Student: How does a binder cover an oily patch of phenylalanine and methionine while also accommodating the lysines and arginines around it? That is the problem posed by this TfoX/Sxy family protein from Actinomycetes.

The target sequence is MGDDTADRIRAMLPVPWREKAMFGGLSFMVDDKMLLNVRRGGDLLVRVDPERSEKLVAEHGVAVAEMGAGRSMGPSWLTVPAEQFAGDEQLRVWLDEALAFNRQAVAHPRRRR

The starting nanobody, numbered sequentially along its chain, is EVQLVESGGGLVQPGGSLRLSCAASGRINSNYDVGWFRQAPGQEREFVALIKLRDGSTDYSDSAKGRFTISRDNAKNTVYLQMNSLKPEDTGVYFCAAGRSTTGSSIYWGQGTQVTVSS

Tutor: All the structures and binding outcomes we discuss are computed, not measured. The starting design is our first baseline.

Student: The first mutant changes binder Leu50 to Arg and Ser106 to Ala. Leu50 rests against target Met22 and Phe23, while Ser106 grazes target Glu66. Does binding get worse or better?

Tutor: Much worse, by prediction, with no reliable pose. Arginine probably brings an unwelcome charge to the oily patch.

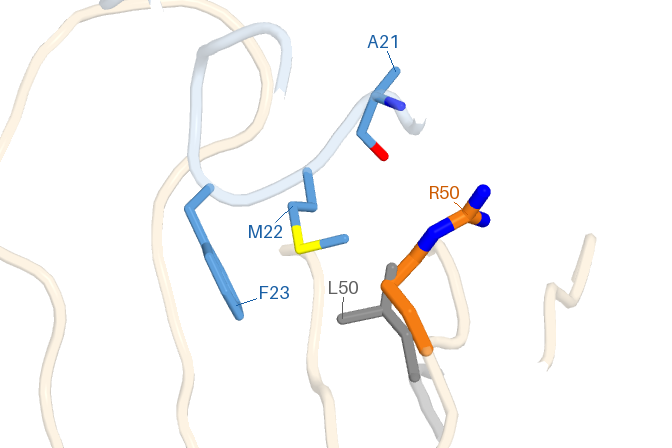
Leu50 to Arg beside target Met22 and Phe23, with the old side chain gray, the new orange and the target blue. The close-ups each come from a single predicted structure, whose polar contacts are dashed; the description keeps to bonds found in a majority of the models.

Student: Next come Asp33 to Tyr, Lys52 to Trp and Ile107 to Gln. Asp33 and Lys52 hydrogen-bond to the target backbone at Phe23 and Ala21, respectively; Ile107 touches target Phe23 and Met73. Does recognition improve?

Tutor: No, predicted recognition worsens sharply, leaving the placement uncertain. Two bulky rings may crowd the target backbone, and glutamine offers less nonpolar surface.

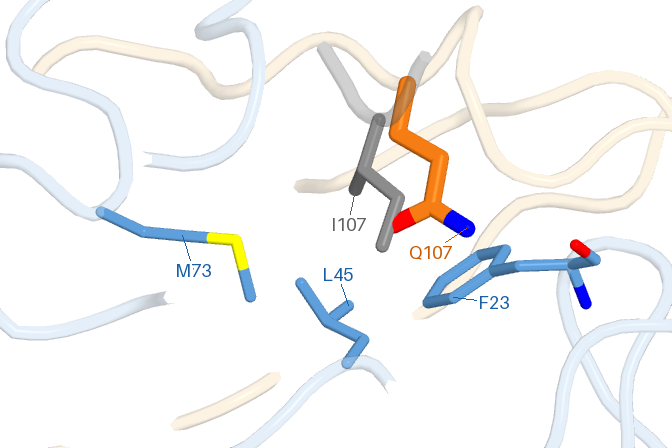
Ile107 to Gln, overlaid on the baseline pose near target Phe23 and Met73.

Student: What about Asp33 to His, again at the Phe23 contact, with Tyr108 to Gln, where the ring lies on target Gly68? Stronger or weaker?

Tutor: Far weaker in the model, which finds no convincing complex. Both mutants replacing Asp33 fall, suggesting its compact shape matters, though neither changes it alone.

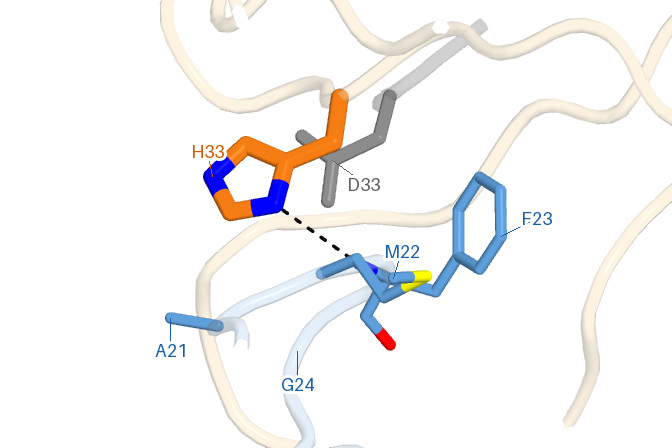
Asp33 to His beside target Met22, Phe23 and Gly24.

Student: Take Lys52 to Glu and Ala97 to Leu, which contact target Ala21 and Phe23, respectively. Does this outperform the baseline?

Tutor: No, it is predicted to underperform, and its pose is unclear. Glutamate cannot donate lysine's hydrogen bond, and leucine may crowd Phe23.

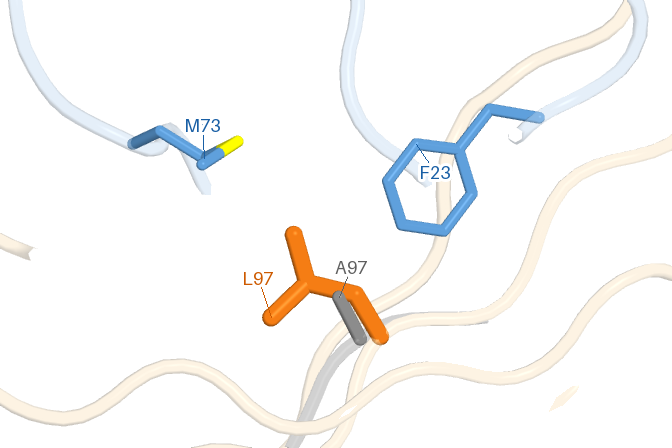
Ala97 to Leu near target Phe23 and Met73.

Student: Consider Thr103 to Ser, Ile107 to Asn and Tyr108 to Ser. Thr103 brushes target Gly24; the others cover Phe23, Met73 and Gly68. Worth it?

Tutor: Probably not; predicted binding falls steeply, without a dependable structure. Small polar side chains likely leave the oily surface poorly covered.

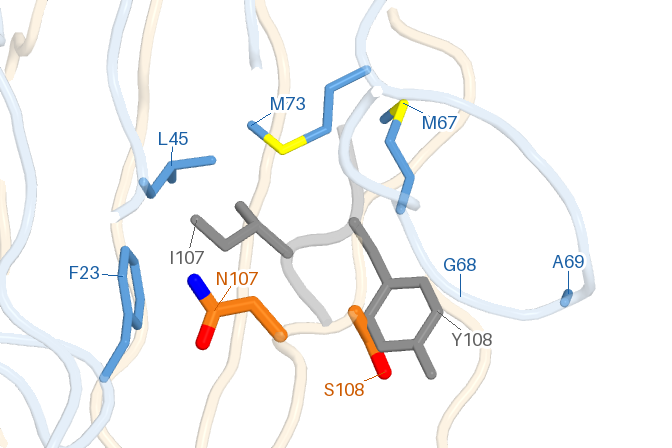
Ile107 to Asn and Tyr108 to Ser near target Phe23, Gly68 and Met73.

Student: Asp59 forms a salt bridge with target Lys20, while Gly99 and Ser106 skim Phe23 and Glu66. What do Asp59 to Glu, Gly99 to Ser and Ser106 to Asp do to affinity?

Tutor: They lower it greatly in the prediction, and no pose stands out. Glu59 keeps the charge but alters the reach, and Asp106 might repel Glu66.

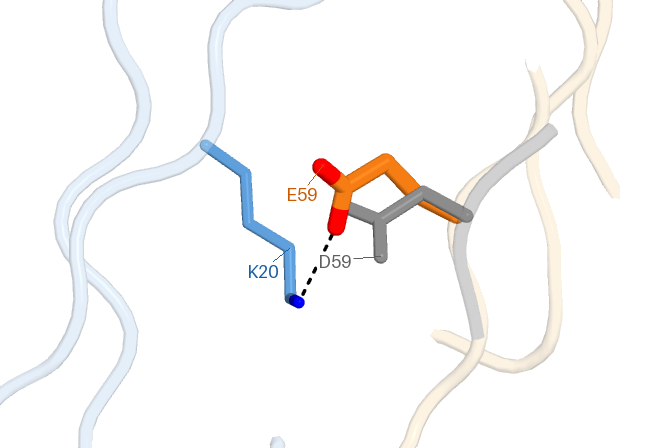
Asp59 to Glu beside target Lys20.

Student: Suppose Ser106 to Asp comes with Asp59 to Arg, opposite Lys20, and Arg100 to Leu, whose backbone bonds to that of target Gly24. Worse or better?

Tutor: Much worse, the model suggests, with no settled arrangement. Arg59 would replace attraction to Lys20 with repulsion.

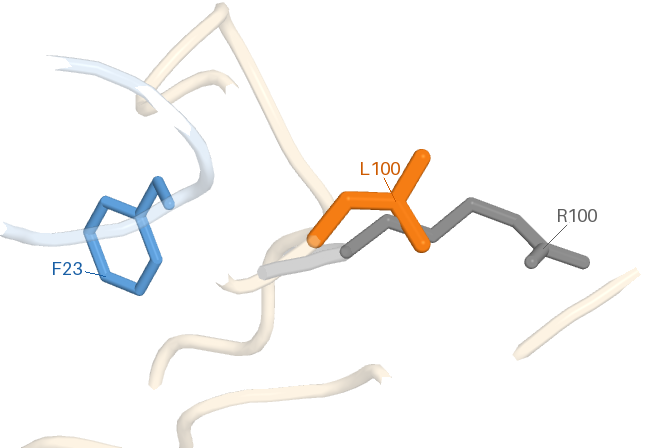
Arg100 to Leu, overlaid on the baseline pose near target Phe23.

Student: Do Thr103 to Ile and Gly104 to Lys improve recognition? Thr103 lightly meets target Gly24, and the Gly104 backbone bonds to target Arg39.

Tutor: No, computed recognition worsens, and the docking is doubtful. Lysine may restrict a bend that glycine allows, while adding positive charge near Arg39.

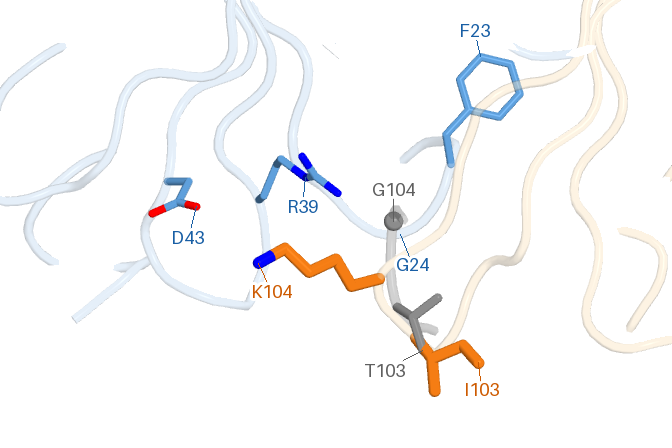
Thr103 to Ile and Gly104 to Lys, overlaid on the baseline pose near target Gly24 and Arg39.

Student: Now Ser105 to Phe and Ser106 to Asn. These serines only graze target Arg39 and Glu66. Stronger or weaker?

Tutor: Stronger, as predicted, so this becomes the baseline. Asn106 settles against target Met67, while Phe105 still only grazes Arg39. Binder Trp109 gains contact with target Trp77 and the Val2 backbone bonds to Arg71, though Gly104 loses its Arg39 bond. The added packing may explain the gain, but neither mutation can be credited alone.

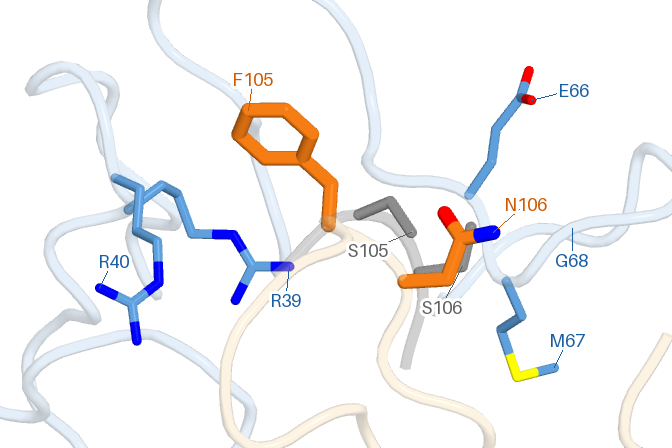
Ser105 to Phe and Ser106 to Asn near target Arg39, Glu66 and Met67.

Student: From there, try Leu50 to Tyr, Ala98 to Thr and Thr103 to Lys. Leu50 covers target Met22 and Phe23; the others brush Phe23 and Arg40. Does this beat the baseline?

Tutor: No, it falls far behind in the prediction and lacks a credible pose. Like arginine, tyrosine may be too large and polar for position 50; Lys103 could also repel Arg40.

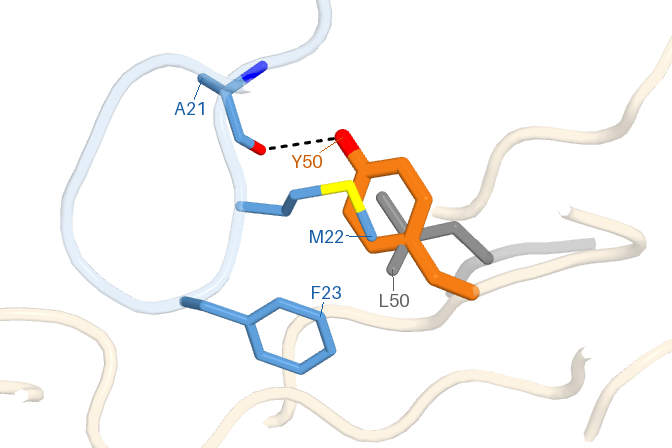
Leu50 to Tyr beside target Met22 and Phe23.

Student: Are Arg100 to Pro, Phe105 to Thr and Asn106 to Pro worthwhile? The old residues meet target Gly24, Arg39 and Met67, respectively.

Tutor: Probably not; a large loss is predicted, with no trustworthy placement. Proline lacks a backbone NH and restricts rotation, so two could distort this loop, CDR3.

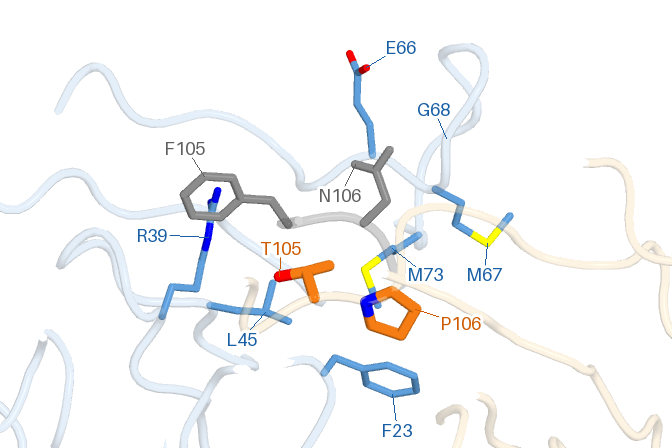
Phe105 to Thr and Asn106 to Pro near target Arg39 and Met67.

Student: What do Arg100 to Tyr, Thr102 to Gln and Phe105 to Gln do to affinity? Arg100 bonds to Gly24, Thr102 skims Gly24 and Arg40, and Phe105 skims Arg39.

Tutor: Predicted affinity drops sharply, and the complex is unresolved. These light or backbone contacts don't explain so large a loss.

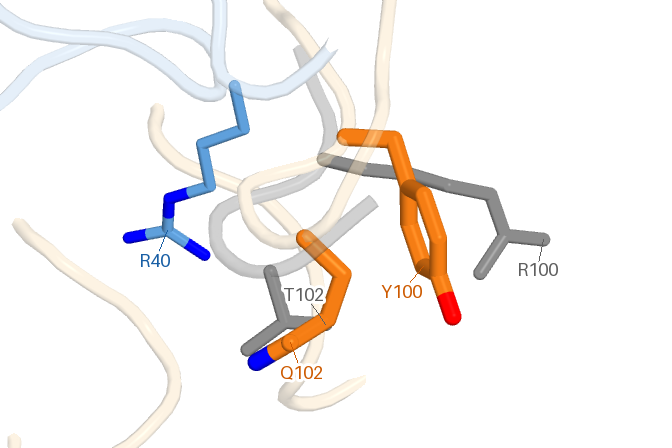
Arg100 to Tyr and Thr102 to Gln near target Arg40.

Student: And Ala97 to Met, against target Phe23, with Arg100 to Trp, at the Gly24 bond? Worse or better?

Tutor: Much worse, according to the model, with no firm pose. As with leucine, there may be too little room at position 97.

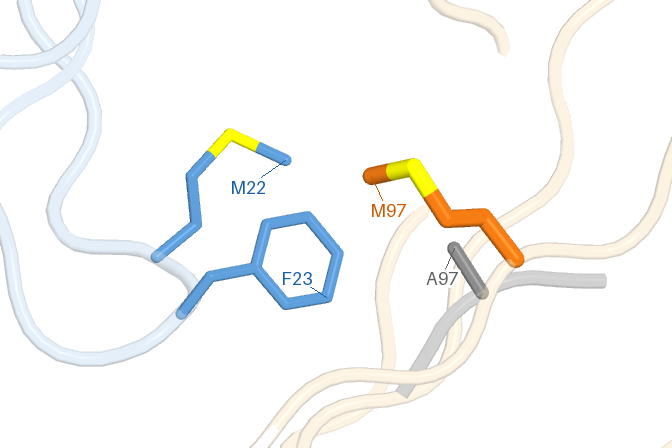
Ala97 to Met beside target Met22 and Phe23.

Student: Does recognition improve with Asp59 to Glu, at the Lys20 salt bridge, and Thr102 to Glu, at the edge of Gly24 and Arg40?

Tutor: No, it is predicted to worsen greatly, and the orientation is uncertain. Acids seem suited to these basic neighbors, but salt bridges also need geometry, which may be lacking.

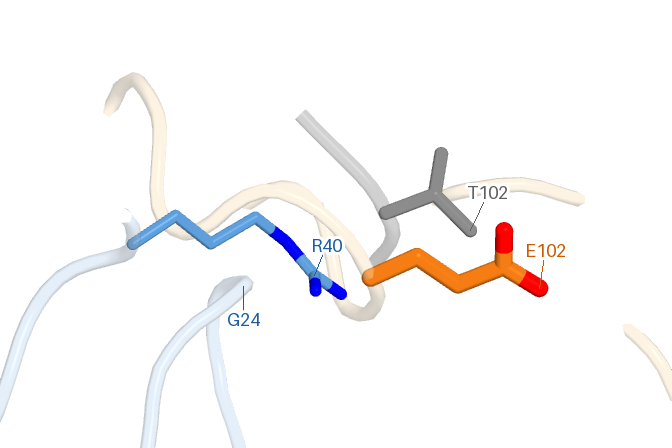
Thr102 to Glu, overlaid on the baseline pose near target Gly24 and Arg40.

Student: Combine Asp59 to Glu with Phe105 to Asn and Ile107 to Val, altering contacts with Lys20, Arg39, and the Phe23 and Met73 pair. Stronger or weaker?

Tutor: Far weaker by prediction, with no clear docking. Nonpolar surface shrinks, and Glu59 recurs in another loss, although never by itself.

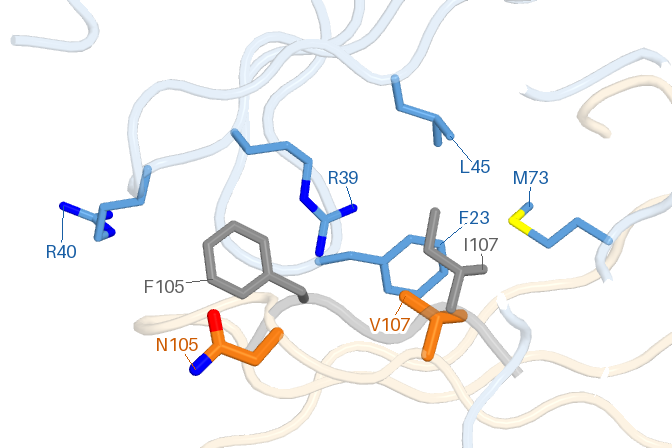
Phe105 to Asn and Ile107 to Val near target Phe23, Arg39 and Met73.

Student: Next are Asn31 to Asp, Ser101 to Thr and Ile107 to Pro. Asn31 has no steady contact, the Ser101 backbone bonds to target Arg40, and Ile107 touches Phe23 and Met73. Does this outperform the baseline?

Tutor: Yes, by a wide predicted margin, making it the new baseline. The pose shifts. Thr101 keeps the Arg40 bond and touches Phe23. Pro107 lies against Phe23 and Met67 and forms a backbone bond with Gly68. Asp31 still makes no steady contact.

Phe105 now nestles among target Met22, Phe23, Met34, Asn37, Leu45, Met67 and Trp77, with backbone bonds to Phe23 and Arg39. Binder Glu46 gains a salt bridge with Arg47, while Val2 and Phe47 lose backbone bonds. Proline may shape the loop to seat Phe105, but the three mutations arrive together.

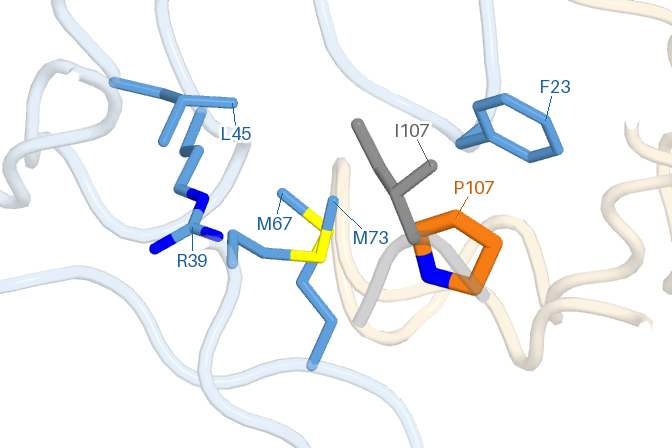
Ile107 to Pro near target Phe23, Met67 and Met73.

Student: How about Ala97 to Trp, Phe105 to Gln and Tyr108 to His? Ala97 now just brushes Phe23, Phe105 fills that pocket, and Tyr108 covers Gly68 and Ala69. Worth it?

Tutor: Probably not; predicted binding falls heavily. In a shifted pose, Trp97 reaches Met22 and Phe23, but Gln105 keeps only the Arg39 backbone bond, His108 merely grazes Met67, and Asp33 leaves Phe23. The new packing apparently cannot offset these losses.

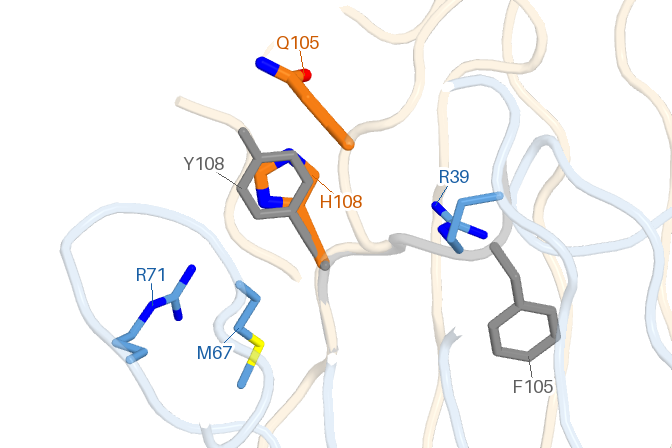
Phe105 to Gln and Tyr108 to His near target Arg39, Met67 and Arg71, with the old binder overlaid on the new pose.

Student: Gly99 skims Phe23, Phe105 occupies the pocket and Tyr108 rests on Gly68 and Ala69. What do Gly99 to Leu, Phe105 to Tyr and Tyr108 to Leu do to affinity?

Tutor: They lower it substantially in the model, leaving no reliable pose. The pocket may not accommodate a hydroxyl, or Leu99 may crowd Phe23.

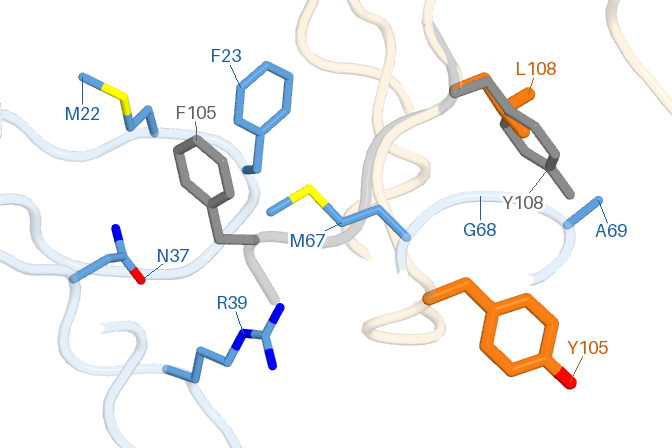
Phe105 to Tyr and Tyr108 to Leu, overlaid on the baseline pose near target Phe23, Asn37 and Gly68.

Student: Take Thr101 to His, at the Phe23 and Arg40 contacts, and Phe105 to Gln, in the pocket. Worse or better?

Tutor: Much worse, by prediction. The pose moves, His101 only brushes Gly24 and Arg40, and Gln105 again retains just the Arg39 bond. Binder Glu1 gains a salt bridge with Arg71, but Glu46 loses its own with Arg47. Losing the ring's packing is a likely cause.

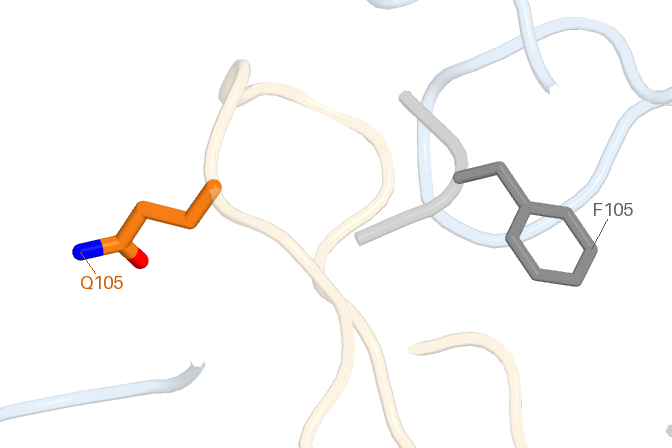
Phe105 to Gln, with the old binder overlaid on the new pose and no target residue close enough to draw.

Student: Which design is best overall?

Tutor: The one carrying Asn31 to Asp, Ser101 to Thr, Ser105 to Phe, Ser106 to Asn and Ile107 to Pro. It has a confidently modeled interface and is predicted to bind far better than the start.

Its sequence is EVQLVESGGGLVQPGGSLRLSCAASGRINSDYDVGWFRQAPGQEREFVALIKLRDGSTDYSDSAKGRFTISRDNAKNTVYLQMNSLKPEDTGVYFCAAGRTTTGFNPYWGQGTQVTVSS

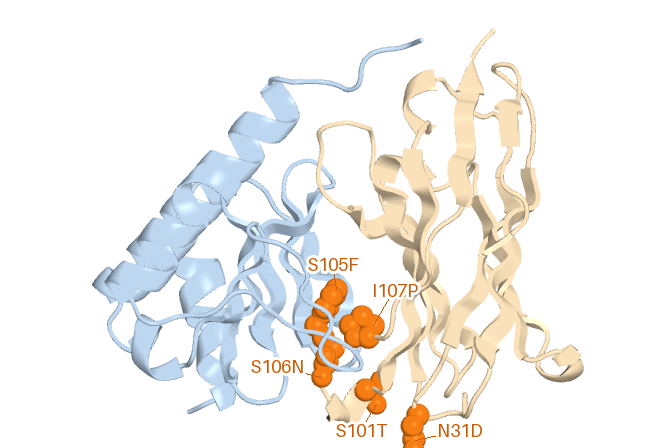
The final complex, with the target pale blue, the binder pale orange and the changed side chains as orange spheres.

Student: So what does this target want from a binder?

Tutor: The predictions favor a close, mostly nonpolar fit around target Phe23, supplied by binder Phe37, Leu50, Thr101 and Pro107, with Phe105 in the neighboring pocket. Asn106, Tyr108 and Trp109 cover the target's stretch from Met67 to Met73, and short Asp33 bonds to the Phe23 backbone. Around the rim, binder Glu46, Asp59 and Asp62 supply acids for target Arg47, Lys20 and Arg18.

They disfavor bulk at binder positions 33 and 97, large polar residues at 50, polar replacements at 105 and 107, and changes to Asp59 or Arg100. Since every mutant combines mutations, each of these warnings remains an inference.